Client: The target is bacterial antitermination protein Q: MQLDLREQAENDLAQWGLWAREKNLPTLKSQNLVTSRSVKLDINGCPLVIKDDYAQVLDASIARMRHLDPTYPLIARQYFSLGLSCRVIAQSTKINKDKVSSIVGEIVSWVACDLIKAA

My starting minibinder is: SEELREDIISDLEELAMVVKDAKKLNKAVNNAIREVKAGKLSASSVVKKYAGELKKRISKLKENKEIAEYYLGAIKRLAKQMDN

Folding the sequences together gives this model.
């Protein structure tokens, strides 16, 4: 039984987010970071299992979105790596909350397309 | 490498967007971008030159402090990777 490519992309983005957070913020105190429920990020007890070389491929894929719009990698990092809600991201980026949510969905679709090409 | 240099520029530009309202910090970030693009110093050398000032100014942020710290970490990681 195969996973939905969109669900697989969400799982990979969650793992990429943890990988990037560990690399970029080596120590994070227990803080009131808002974790988005739609991305199924659970920082507590979630092991980082993604291979470093695959995480780097995802990181490069996310960076390439800057050619579409430089706010896409910003939103990807804030949503999937920092676990911020669309409301908080909207305040930070000065982008409408509903558009932030739409862009999160587009990021998932972008990565799902990369999964097809990698197959 | 040129790919790492481009990645450092991109991350610096994203940091500049995150700290747009912090005028002195934003200016320091934009100065670092200008120096990397000028090519007189390697991107890793420019990052090393500015890392202390950027860290100090980020620590004083009232808003987006953790987001800015994330970007400085990413930038420093790329600079370290460039130096091996």
């Amino acid at each position: 039984m195969q996973l939905d490519l969109r669900e697989q992309a969400e799982n990979d983005l969650a793992q990429w987010g943890l990988w990037a957070r560990e690399k970029n913020l080596p120590t994070l105190k227990s803080q009131n970071l808002v974790t988005s429920r739609s991305v199924k990020l659970d920082i507590n007890g979630c092991p980082l299992v993604i291979k470093d070389d695959y995480a780097q491929v995802l990181d490069a894929s996310i960076a390439r979105m800057r050619h579409l719009d430089p706010t896409y990698p910003l939103i990807a990092r804030q949503y999937f790596s920092l676990g911020l809600s669309c409301r908080v991201i909207a305040q930070s980026t000065k982008i409408n909350k509903d558009k932030v949510s739409s862009i999160v969905g587009e990021i998932v679709s972008w990565v799902a397309c990369d999964l097809i090409k990698a197959a | 490498s040129e790919e790492l240099r481009e990645d450092i520029i991109s991350d610096l530009e994203e940091l500049a967007m995150v700290v747009k309202d912090a005028k002195k910090l934003n200016k320091a970030v934009n100065n670092a971008i200008r120096e990397v693009k000028a090519g007189k110093l390697s991107a890793s050398s420019v990052v090393k030159k500015y890392a202390g000032e950027l860290k100090k100014r980020i620590s004083k942020l009232k808003e987006n402090k953790e987001i800015a710290e994330y970007y400085l970490g990413a930038i420093k990681r790329l600079a370290k990777q460039m130096d091996n």

Consultant: All structures and binding changes discussed here are computed predictions, not experimental observations.

Client: The first step is E66N, in binder helix 4, where E66 grazes target L25 and L33. Quick sanity check: gain, loss or wash?

Consultant: A predicted loss. The variant has no reliable placement on the target. Such faint contacts explain little, though glutamate's charge or reach may matter.

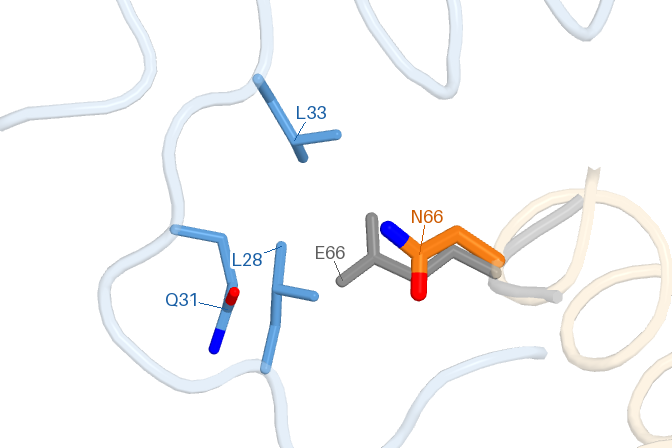
E66N overlaid on the earlier pose near target L28, Q31 and L33, with the old side chain gray, the new one orange and target residues blue. In every panel, a dashed line is a polar contact in that particular model; the description keeps to bonds found in a majority of the models.

Client: Y71, also in helix 4, rests against target L74 and R77. Does Y71S compromise binding relative to the running best?

Consultant: Yes, it is predicted to, and no dependable binding arrangement emerges. Serine is probably too small to replace the ring's packing.

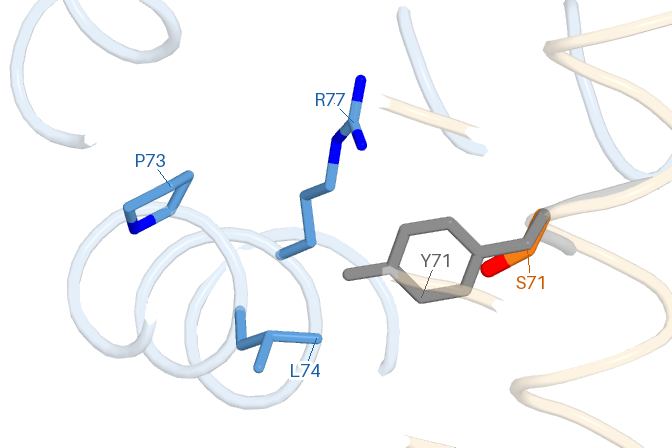
Y71S overlaid on the earlier pose near target P73, L74 and R77.

Client: After E66Q and Y71I together, replacing that same lightly touching glutamate and packed tyrosine, does binding go down?

Consultant: Yes, predicted binding goes down, and the pose is uncertain. Neither mutation is isolated, but retaining length at 66 and hydrophobic bulk at 71 is apparently not enough. The starting design remains the running best.

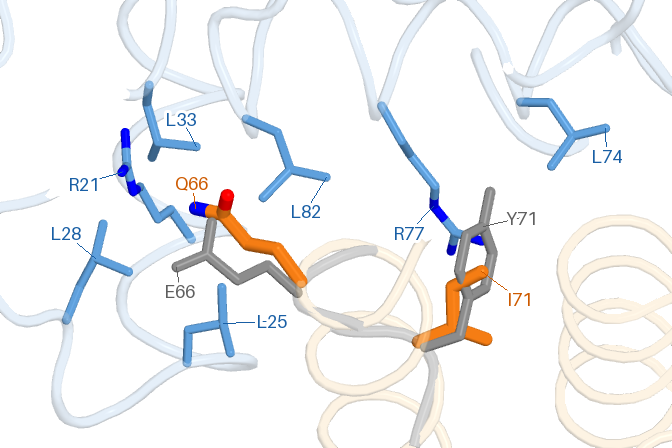
E66Q and Y71I overlaid on the earlier pose near target R21, L25, L33, L74 and R77.

Client: D11, in helix 1, forms a salt bridge with target R77, while E69, in helix 4, brushes target N24 and L25. Does the D11T, E69Q variant bind more tightly or more loosely?

Consultant: Much more tightly, by prediction, so both mutations carry forward. T11 only skims target R77, and Q69 keeps the same light contacts. Binder I67 loses its packing on target Q78, and Y71 on target L74 and R77. These contacts don't explain the gain. Removing negative charge may help, but neither mutation can take sole credit.

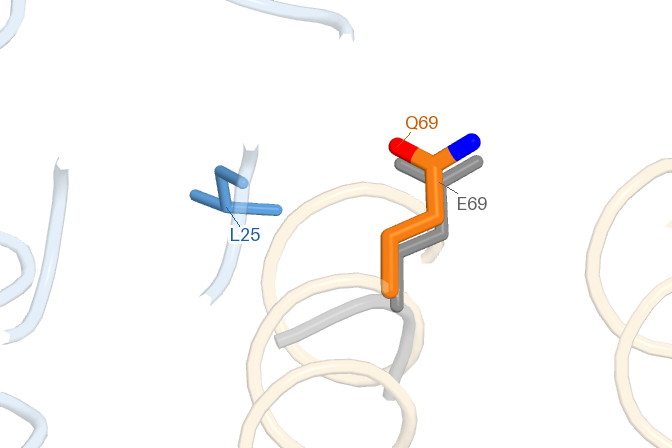
E69Q beside target L25.

Client: Y70, in helix 4, nestles among target R21, N24, L25, R77, S81 and L82, hydrogen bonding to N24 and S81. Your verdict on Y70I: help, hindrance or neither?

Consultant: A major predicted hindrance, with no convincing pose. Isoleucine lacks both the broad ring and the hydroxyl, which likely suit this partly greasy, partly polar site.

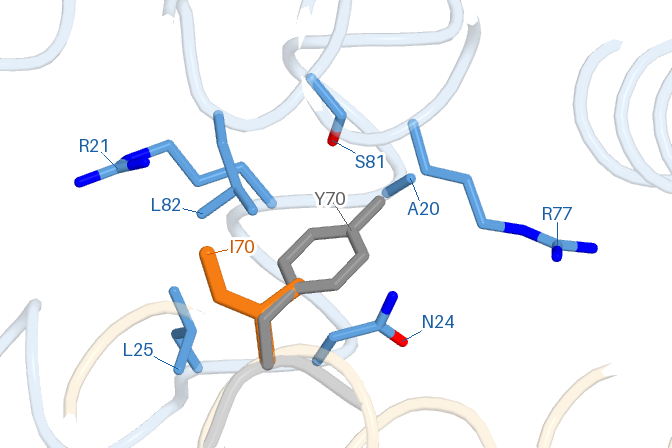
Y70I overlaid on the earlier pose among target A20, R21, N24, L25, R77, S81 and L82.

Client: G73, in helix 4, makes only glancing contact with target N24. Is G73R a gain, a loss or a wash?

Consultant: A large predicted loss, leaving the placement unresolved. Glycine may let the helix approach closely where arginine would crowd the target.

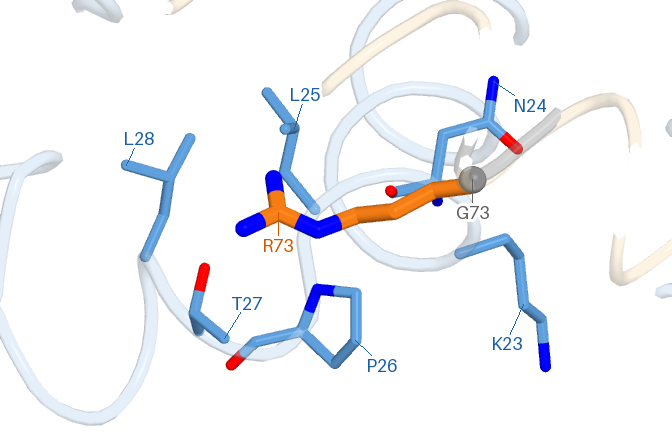
G73R overlaid on the earlier pose near target K23, N24, L25 and P26.

Client: D7, in helix 1, lightly touches target A63 and R66. Does D7F compromise binding?

Consultant: No, it's a predicted improvement and joins the running best. F7 packs against target D59, A63 and R77. Binder T11 now packs on and hydrogen bonds to target R77, and Y71 regains its contact there. The ring probably covers nonpolar surface, including the stems of charged side chains, that aspartate uses poorly.

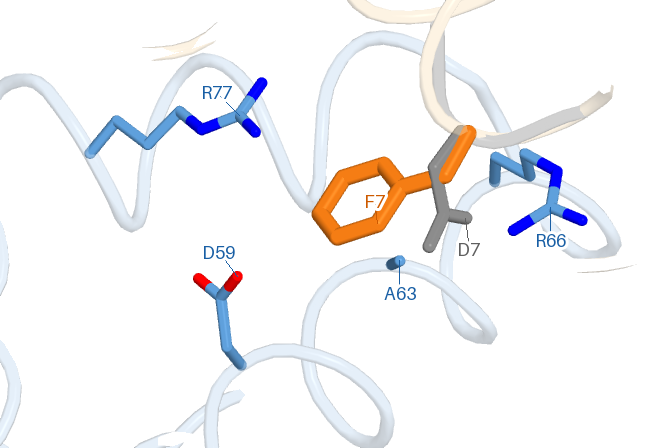
D7F near target D59, A63, R66 and R77.

Client: M17, in helix 1, just reaches target L74. After M17I, does binding go down?

Consultant: Yes, sharply in the prediction, although I17 packs against that leucine. Binder F7 trades target D59 and R77 for A60, and T11 stops packing on target R77. The stiffer, branched side chain may shift how helix 1 sits.

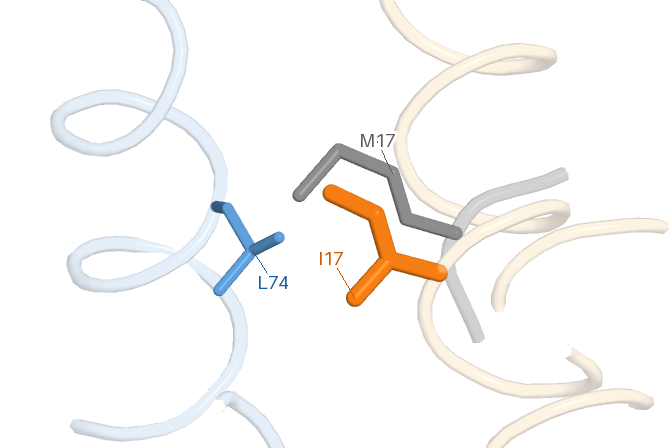
M17I beside target L74.

Client: Now M17I comes with S45E, in helix 3, where S45 has no lasting target contact. Tighter or looser than the running best?

Consultant: Far looser, as modelled. I17 again packs on target L74, while E45 makes no consistent contact. Binder F7 and T11 lose the same contacts as before, with F7 now meeting target R66. S45E offers no evident rescue.

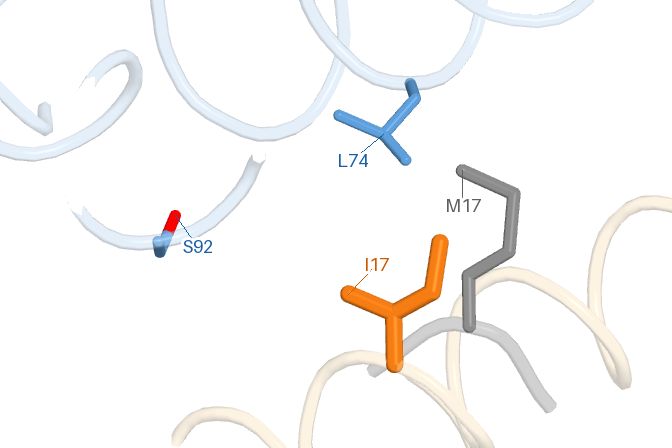
M17I near target L74 and S92.

Client: E14, in helix 1, lies against target L74 and forms a salt bridge with target R77. Does E14Y help, hinder or neither?

Consultant: It is expected to hinder greatly, and no trustworthy pose remains. Tyrosine cannot supply the negative charge, which likely matters beside this arginine.

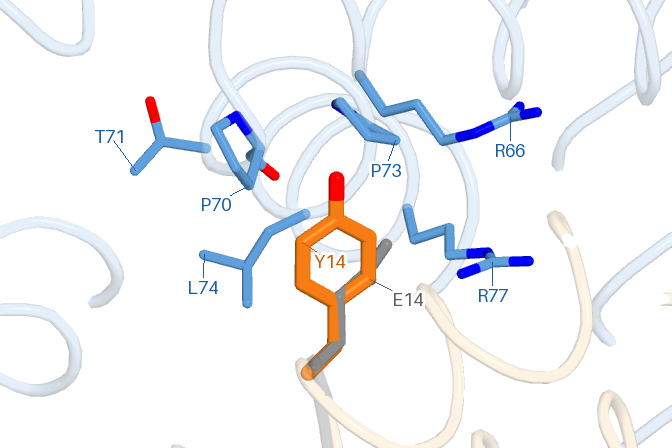
E14Y overlaid on the earlier pose near target P73, L74 and R77.

Client: L78, in helix 4, sits at the fringe of target D59 and R77. Quick check on L78M: gain, loss or wash?

Consultant: A large computed loss. M78 only brushes target R77. Binder F7 stops packing on target D59 and R77, and T11 on that same arginine. Methionine adds flexibility without a good partner for those charged groups, though the contacts hardly explain so big a drop.

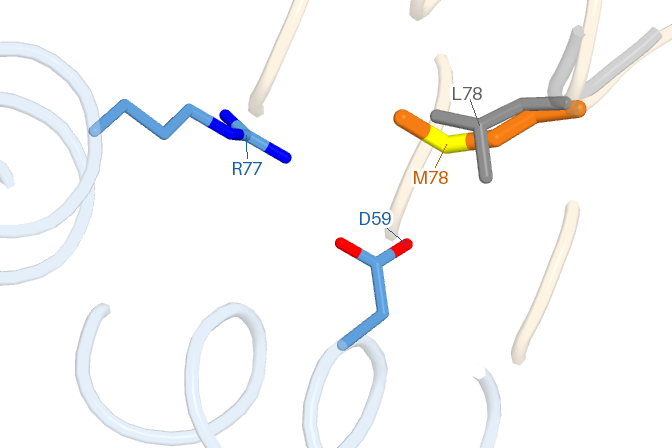
L78M near target D59 and R77.

Client: Does L78Y, replacing that same leucine beside target D59 and R77, compromise binding?

Consultant: No, it improves predicted binding and is kept. Y78 hydrogen bonds to both residues. Binder F7 moves from them to target A60 and R64, and T11 loses its hydrogen bond to target R77. Tyrosine's hydroxyl, able to donate and accept, probably serves this charged pair as neither leucine nor methionine can.

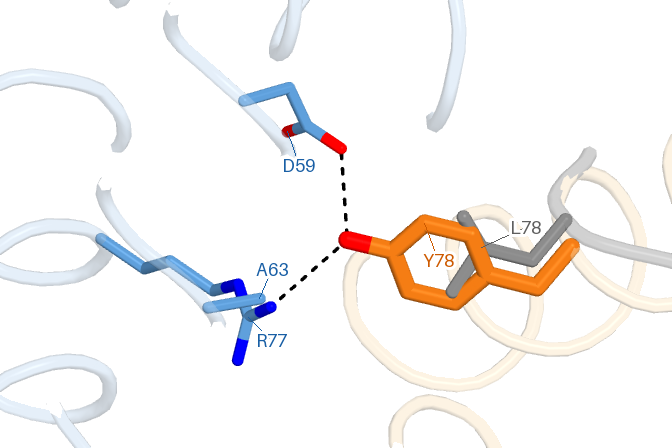
L78Y near target D59, A63 and R77.

Client: The binder's own R77, in helix 4, packs on target W19, hydrogen bonds to N24 and forms a salt bridge with D59. After R77W, does binding go down?

Consultant: Yes, the predicted fall is steep. W77 packs against target W19, K23 and Q56 but makes neither polar link. Binder Y71 and A74 gain packing on target L74 and N24 respectively, while F7 loses target R64 and Y70 loses target A20. The new packing apparently cannot replace arginine's charge and hydrogen bonding.

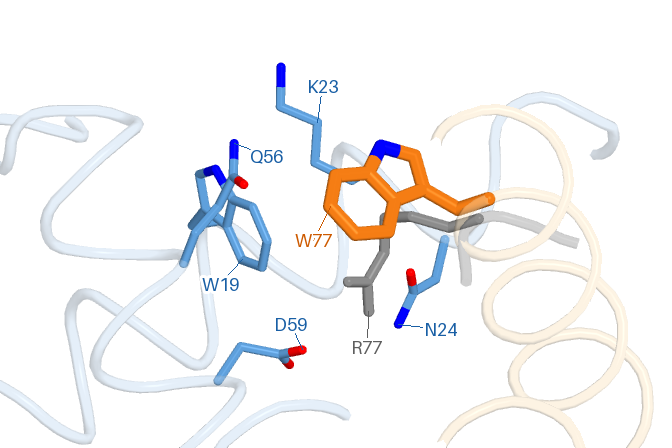
R77W near target W19, K23, N24, Q56 and D59.

Client: Y70 now packs among target A20, R21, N24, L25, R77, S81 and L82, with a hydrogen bond to S81. Is Y70Q tighter or looser?

Consultant: Much looser in the prediction, with no settled placement. Glutamine offers polarity and isoleucine offers hydrophobic bulk, yet both fare badly, suggesting the site needs tyrosine's shape, perhaps with its hydroxyl.

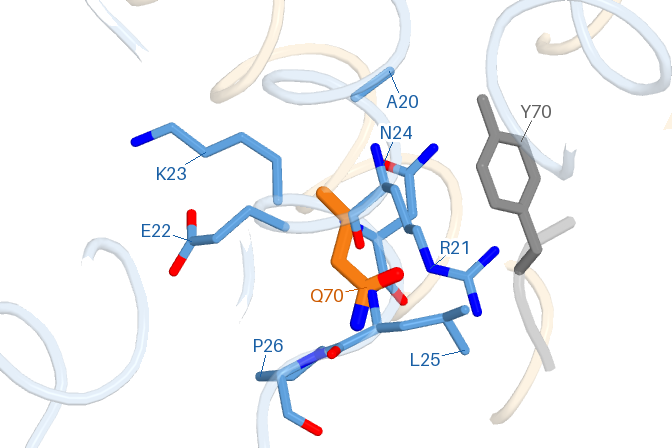
Y70Q overlaid on the earlier pose near target A20, R21, N24 and L25.

Client: E14 still touches target L74 and pairs with target R77. Your verdict on E14F?

Consultant: A severe predicted hindrance, again without a reliable pose. Both aromatic replacements remove the salt bridge and add bulk, and either effect could be responsible.

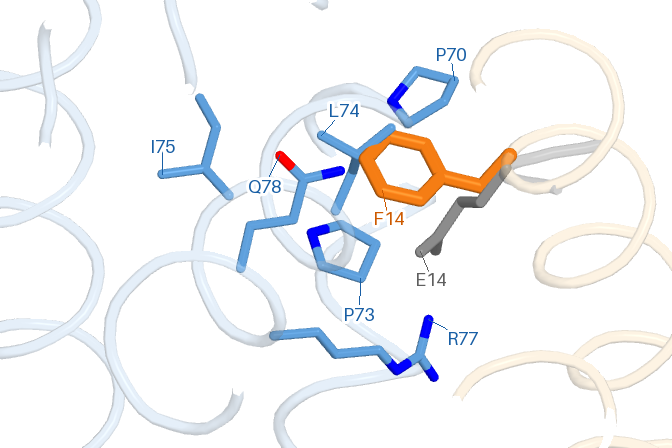
E14F overlaid on the earlier pose near target P73, L74, R77 and Q78.

Client: E6, in helix 1, forms a salt bridge with target R66, and K20, in a binder loop, grazes target S92 and K94. E6Q with K20D: gain, loss or wash?

Consultant: A large predicted loss, and the pose is uncertain. Glutamine cannot keep the salt bridge, a plausible cause, but the charge reversal at 20 could also contribute.

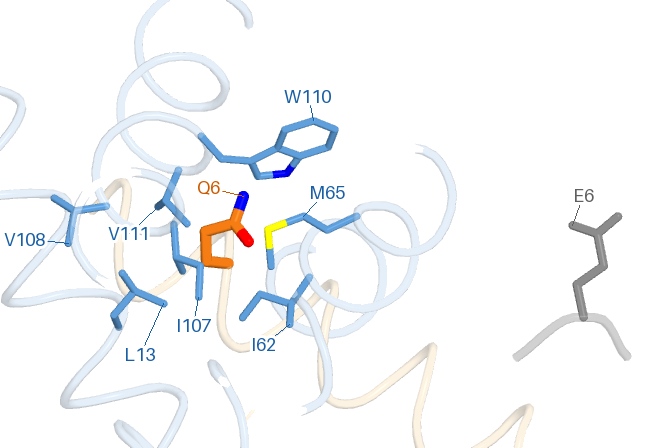
E6Q overlaid on the earlier pose, with target L13, I62, M65 and W110.

Client: Which design is best overall?

Consultant: The one carrying D7F, D11T, E69Q and L78Y, with a confidently modelled interface and far better predicted binding than the start: SEELREFIISTLEELAMVVKDAKKLNKAVNNAIREVKAGKLSASSVVKKYAGELKKRISKLKENKEIAQYYLGAIKRYAKQMDN

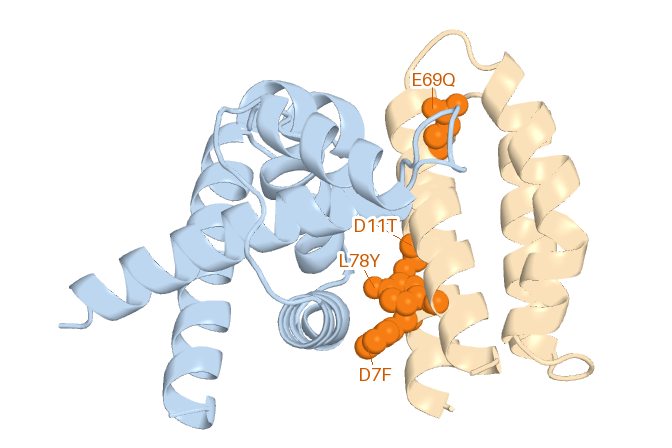
The final complex, with the target pale blue, the binder pale orange and side chains differing from the start as orange spheres.

Client: What does this target want from a binder?

Consultant: The predictions favor two helices combining fitted aromatic rings with complementary charges. On helix 4, Y70 fills the site around target L25, S81 and L82, and I67 packs on target L82 and L84. Binder R77 and Y78 both engage target D59, through positive charge and a hydroxyl respectively, with Y78 also bonding to target R77.

On helix 1, they favor F7 over target A60, A63 and R64, and flexible M17 against target L74. Binder glutamates 3, 6, 14 and 66 pair with target arginines 64, 66, 77 and 21 respectively, though E3 is untested. T11 and Q69 are favored as a pair, so not every acid is worth keeping.

The predictions argue against replacing the tyrosines at binder positions 70 and 71, neutralizing 66, adding bulk at 73, branching at 17 or using methionine at 78. They also disfavor trading the salt bridges of binder E14 and R77 for aromatic rings.